Mutations in a minibinder against the probable acetyltransferase YjgM

Target, probable acetyltransferase YjgM: MIIIREIQQKDNQVIAKIVRNVLMEFGAPKVGTAYADPQLDFLFETYQNPKTKYFIVQKNENIIGGAGIAPLENEANTICELQKMYFLPEARGLGIGLQLMNKCLTIAKNFGYEKCYLETMPYMEAAQKLYKKVGFEYLCEPMGNTGHTSCPVWMIKHLTIDNK

Starting binder: HGYMERELRRHYRIQRRRMGNTASKRDQEDFEFLYEKMLKSVRAYEEGKISARRLMRIFEYKLRFAEASGNKELAALIRSAIRALRRA

All structures and binding effects described here were predicted by computation, not measured.

1. For D30N/K62H, predicted binding deteriorated sharply relative to the starting design, which remained the current lead. The binder's Asp30, in helix 2, had rested against target Pro122, and its Lys62, in helix 3, had hydrogen-bonded to the backbone of target Pro152. The variant could not be placed reliably on the target. Histidine may have been too short to replace the lysine, but the effects of the two mutations could not be separated.

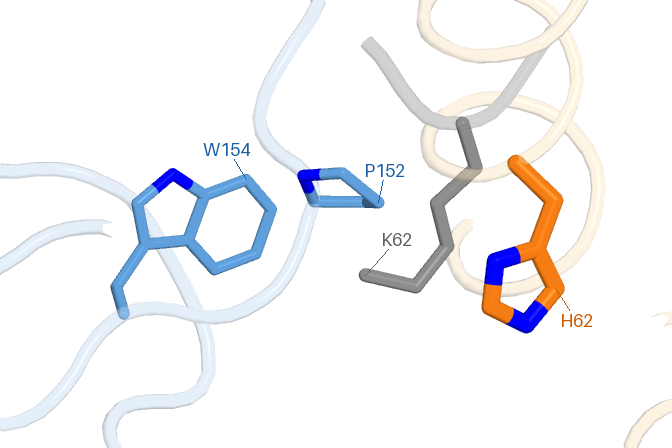
K62H beside target Pro152 and Trp154, with the old side chain in gray, the new one in orange and target residues in blue. These views use one predicted model apiece and draw its polar contacts as dashes; the text counts only contacts that most of the models share.

2. The predicted affinity of Y61R showed a large improvement over the current lead. Tyr61, in binder helix 3, had lain against target Pro142, Thr149 and Trp154. Arginine kept those contacts, added a salt bridge to target Glu119 and hydrogen-bonded to the target backbone at His148 and Cys151. Binder Ser41 also gained a hydrogen bond to the backbone of target Cys140. Arginine's long stem probably replaced the ring's packing while its charged tip reached new polar partners. Y61R was carried forward.

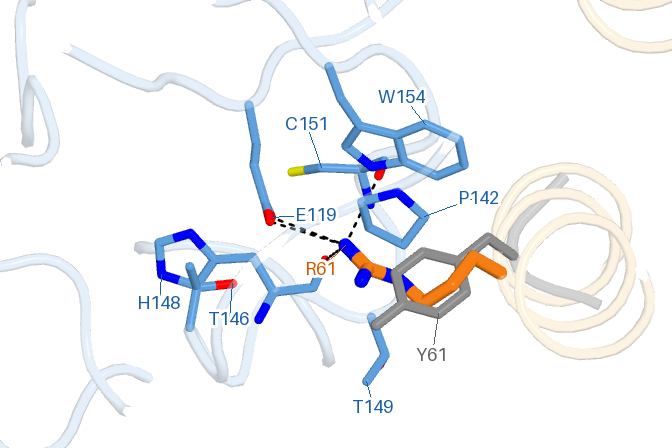
Y61R among target Glu119, Pro142, His148, Thr149, Cys151 and Trp154.

3. F33Y/R61G was predicted to bring a large loss in affinity and was discarded. Phe33, in binder helix 2, had contacted target Pro122, Gln128, Tyr138 and Val153, but the variant gave no dependable bound structure for comparison. Glycine removed the side chain that paired with target Glu119, and it also tends to destabilize helices. That could explain the loss, although the added tyrosine hydroxyl may have contributed.

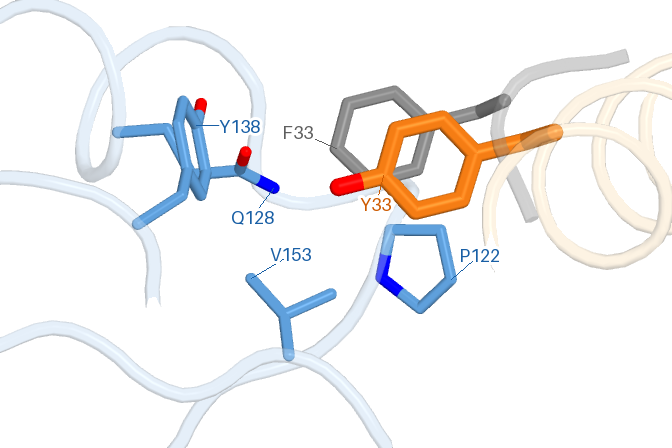
F33Y with target Pro122, Gln128, Tyr138 and Val153.

4. Introduced into the current lead, I58K severely compromised the computed affinity and was not kept. Ile58, in binder helix 3, had fitted against target Cys140, Glu141 and Trp154. Although lysine might seem a natural partner for the glutamate, no clear binding arrangement emerged. A long, charged side chain was perhaps difficult to accommodate beside the cysteine and tryptophan.

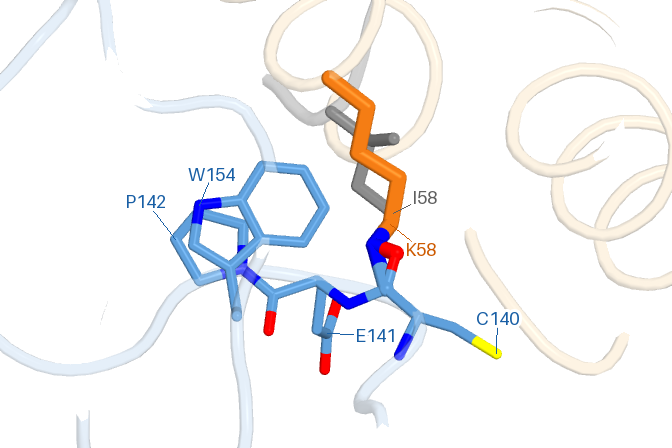
I58K near target Cys140, Glu141, Pro142 and Trp154.

5. In the modelled complex, D30P bound far less favorably than the current lead and was set aside. Proline kept the aspartate's contact with target Pro122 and added Tyr123, while binder Phe65 reached target Ser150. However, binder Ser41 and Arg61 lost their hydrogen bonds to target Cys140 and Cys151, respectively, and binder Lys62 lost its packing against target Pro152. Proline lacks the amide hydrogen that a helix uses, so it may have distorted helix 2 and shifted the interface.

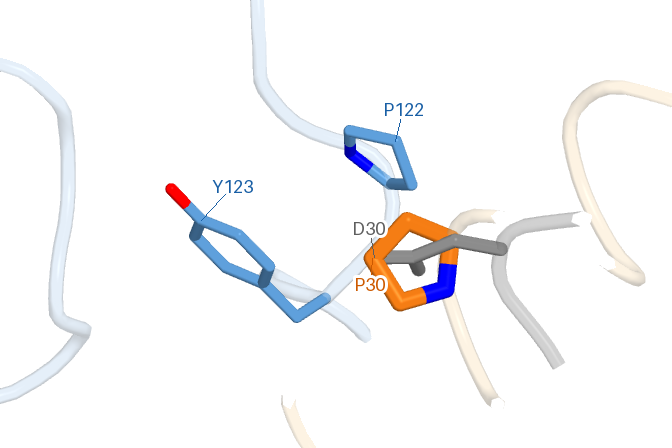
D30P beside target Pro122 and Tyr123.

6. With A52R/F65Y, predicted binding deteriorated greatly, and the current lead stood. Both mutations lay in binder helix 3, where position 52 made no stable target contact before or after. Tyr65 preserved the phenylalanine's contacts with target Met121, Pro122, Tyr123 and Pro152 and added Ser150, but binder Lys62 no longer leaned on that Pro152. A hydroxyl may have suited this largely nonpolar patch poorly, though an indirect effect of A52R could not be excluded.

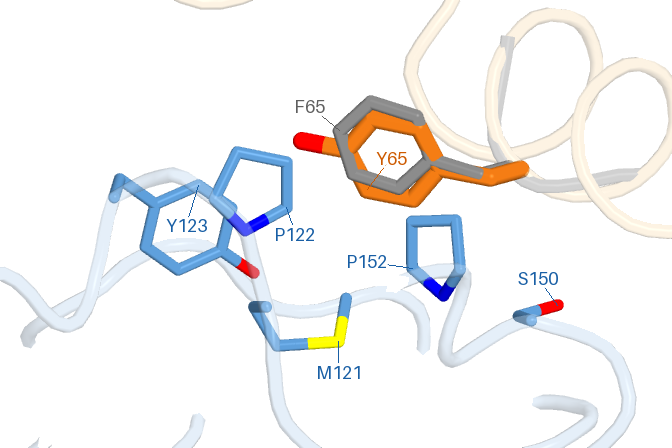
F65Y among target Met121, Pro122, Tyr123, Ser150 and Pro152.

7. The computed affinity of D30M showed a steep decline from the current lead, so aspartate was retained. Methionine touched target Tyr123 instead of Pro122, and binder Lys62 and Arg64 lost their packing against target Pro152 and Thr149, respectively. Since methionine suits helices, backbone distortion was unlikely to explain every loss at position 30. Aspartate's charge or compact shape may have mattered, although its contacts did not reveal how.

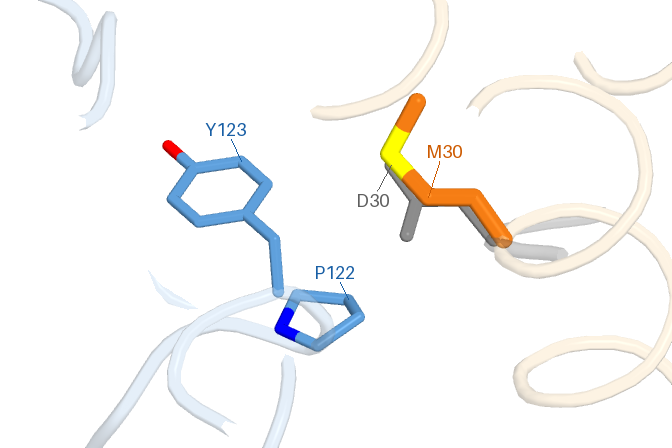
D30M with target Pro122 and Tyr123.

8. The prediction for L34F/R54N was a large loss in affinity, and neither mutation was adopted. Leu34, in binder helix 2, had nestled against target Pro122 and Pro152, while Arg54, in binder helix 3, had formed a salt bridge with target Glu141. The variant's position on the target was uncertain. Crowding by the larger ring and removal of the charge pair were both plausible causes.

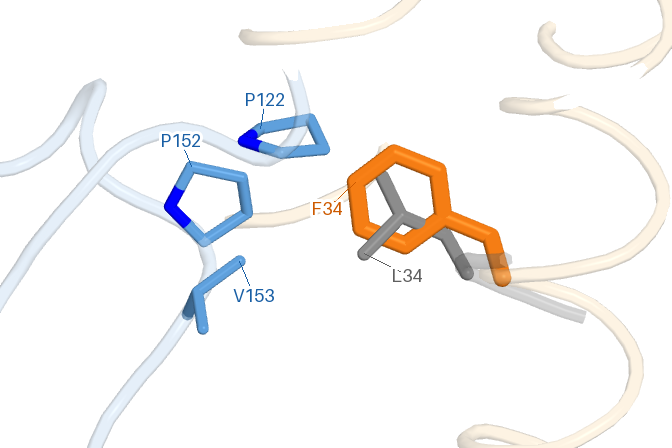
L34F near target Pro122, Pro152 and Val153.

9. Placed in the binder, R54L/R57P gave a much lower predicted affinity and was dropped. Binder Arg54 had paired with target Glu141, and binder Arg57 had touched target Pro142 and hydrogen-bonded to the target backbone at Gly144. No reliable complex was obtained. The variant removed both arginines and put a proline into helix 3, so lost contacts, a disrupted helix or both may have been responsible.

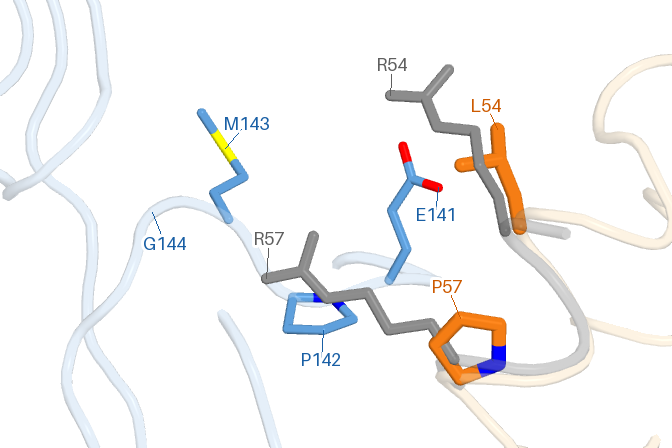
R54L/R57P with target Glu141, Pro142, Met143 and Gly144.

10. Modelled with the target, I50L/R64N bound more favorably than the current lead, and both mutations were carried forward. Position 50, in a binder loop, only grazed target Glu141 as either isoleucine or leucine. In binder helix 3, Asn64 replaced arginine's packing against target Thr149 with a hydrogen bond to that residue's backbone. The new bond offered a plausible explanation, since a short amide can pair with an exposed peptide group, but neither mutation was tested alone.

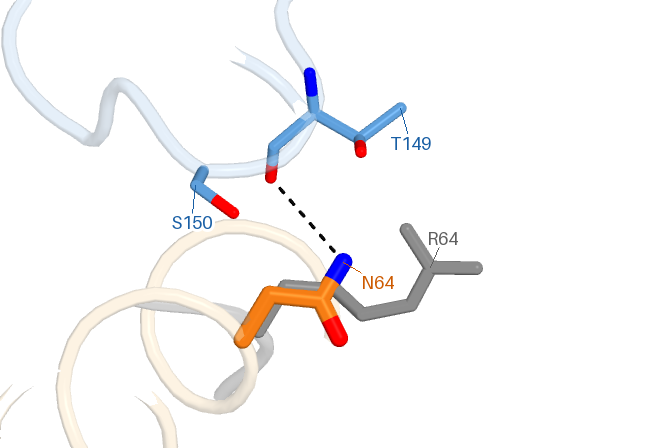
R64N beside target Thr149 and Ser150.

11. For F65N, computed binding deteriorated sharply relative to the current lead, and phenylalanine stayed. Its ring had spanned target Met121, Pro122, Tyr123 and Pro152. Asparagine kept only the last of these, while touching target Ser150 and hydrogen-bonding to its backbone. The new polar interaction apparently could not compensate for the loss of broad nonpolar packing.

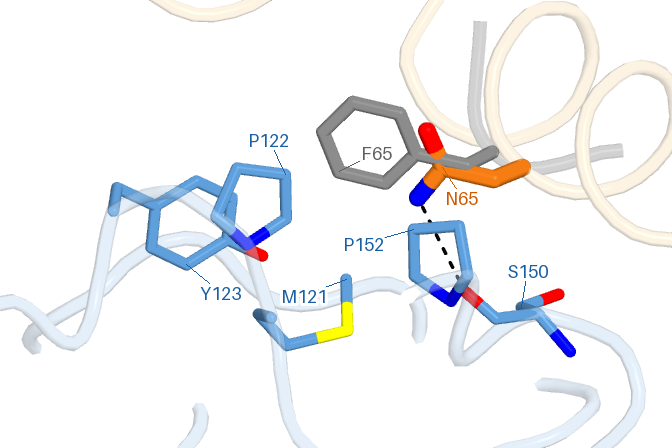
F65N among target Met121, Pro122, Tyr123, Ser150 and Pro152.

12. The predicted affinity of R61N/K62W fell far below that of the current lead, and the pair was rejected. Binder Asn61 retained a backbone hydrogen bond to target Thr149 and contact with Trp154, but lost arginine's other interactions, including the salt bridge to target Glu119. Binder Trp62 reproduced the lysine's contacts with target Pro152 and Trp154. Elsewhere, binder Phe33, Leu34 and Ile58 parted from target Tyr138, Pro122 and Cys140, respectively, suggesting that the helices sat less snugly.

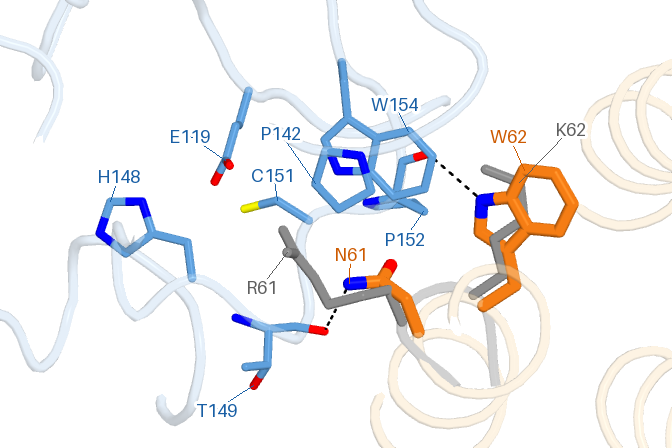
R61N/K62W with target Glu119, Thr149, Pro152 and Trp154.

13. F33V was expected from its model to lose a great deal of affinity and was not retained. In the current lead, binder Phe33 had covered target Pro122, Tyr138 and Val153, whereas valine scarcely reached Pro122. Binder Lys37 gained contact with target Val153, evidently too little to compensate. Valine was probably too small to bridge this surface, despite being hydrophobic.

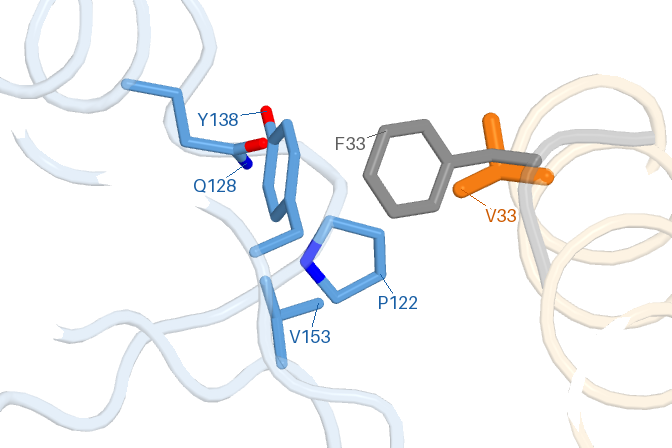
F33V near target Pro122, Gln128, Tyr138 and Val153.

14. Introduced alone, R61N compromised the predicted affinity, and arginine was kept. Asparagine again hydrogen-bonded to target Thr149 and touched Trp154, but gave up the target's Glu119 salt bridge, packing against Pro142 and Thr149, and backbone bonds at His148 and Cys151. It presumably lacked the necessary reach and charge. The decline was smaller than for R61N/K62W, implying that the bulky tryptophan had added a cost in that pair.

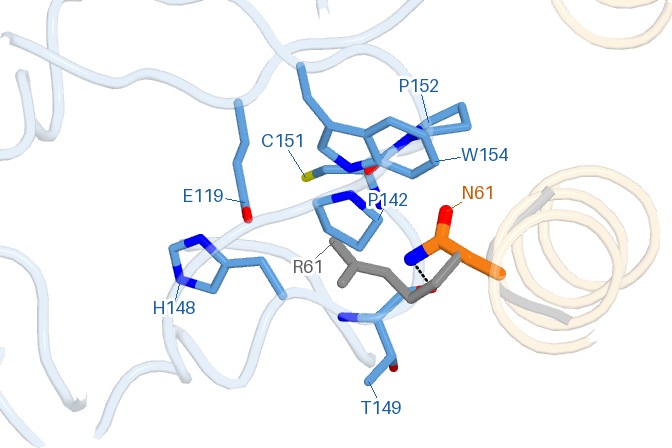
R61N among target Glu119, Pro142, His148, Thr149, Cys151 and Trp154.

15. In the computed complex, I58A bound more favorably than the current lead and was carried forward. Isoleucine had contacted target Cys140, Glu141 and Trp154, while alanine touched only Trp154. Binder Leu50 and Arg54, however, now settled against target Glu141. The smaller side chain may have let its neighbors approach the target, a reading consistent with the poor result for the long lysine at this position.

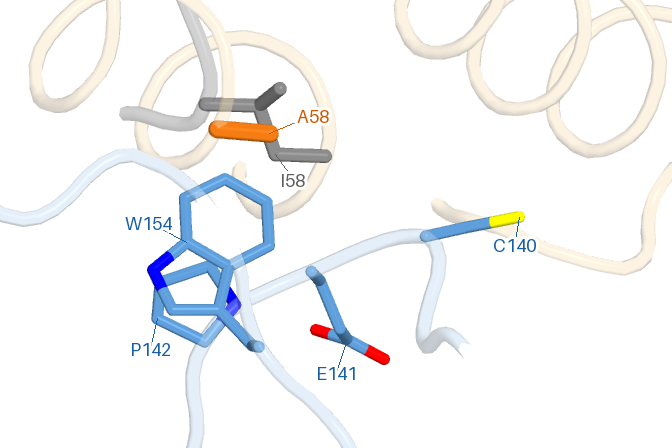
I58A beside target Cys140, Glu141, Pro142 and Trp154.

The best design overall was I50L/I58A/Y61R/R64N, which had a confidently modelled interface and was predicted to bind far better than the starting design.

Final binder: HGYMERELRRHYRIQRRRMGNTASKRDQEDFEFLYEKMLKSVRAYEEGKLSARRLMRAFERKLNFAEASGNKELAALIRSAIRALRRA

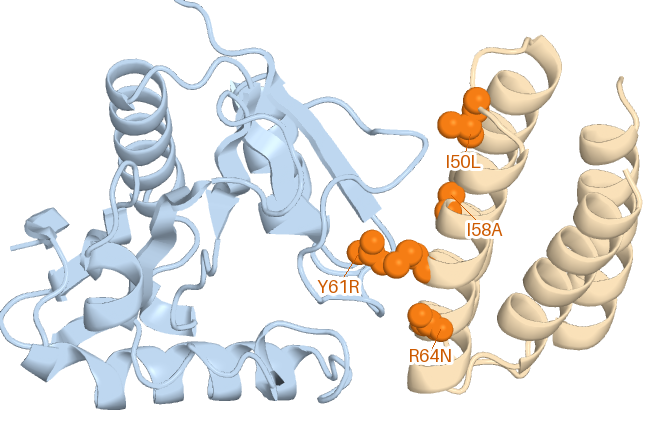
The final complex, with the target in pale blue, the binder in pale orange and side chains that differ from the start as orange spheres.

Against YjgM, the predictions favored a long, positively charged side chain at binder position 61, where arginine paired with target Glu119 while lying against Pro142, Thr149 and Trp154. They favored a small residue, alanine, at binder position 58. Phenylalanine was preferred at binder position 33, over target Pro122, Tyr138 and Val153, and at position 65, over target Met121, Pro122, Tyr123 and Pro152. Binder Asp30 outperformed each replacement tried. Support for the binder's Leu34, Leu50, Arg54, Lys62 and Asn64 came only from paired mutations, with the leucines supplying packing, the arginine a salt bridge and the last two hydrogen bonds to the target backbone.

The predictions disfavored smaller side chains at binder positions 33, 61 and 65, lysine at 58, and proline or methionine at 30. Less directly, they argued against proline at 57, extra bulk at 34 or 62, and a hydroxyl on either phenylalanine. An added contact was a poor guide by itself, since several variants gained one while giving up others across the interface.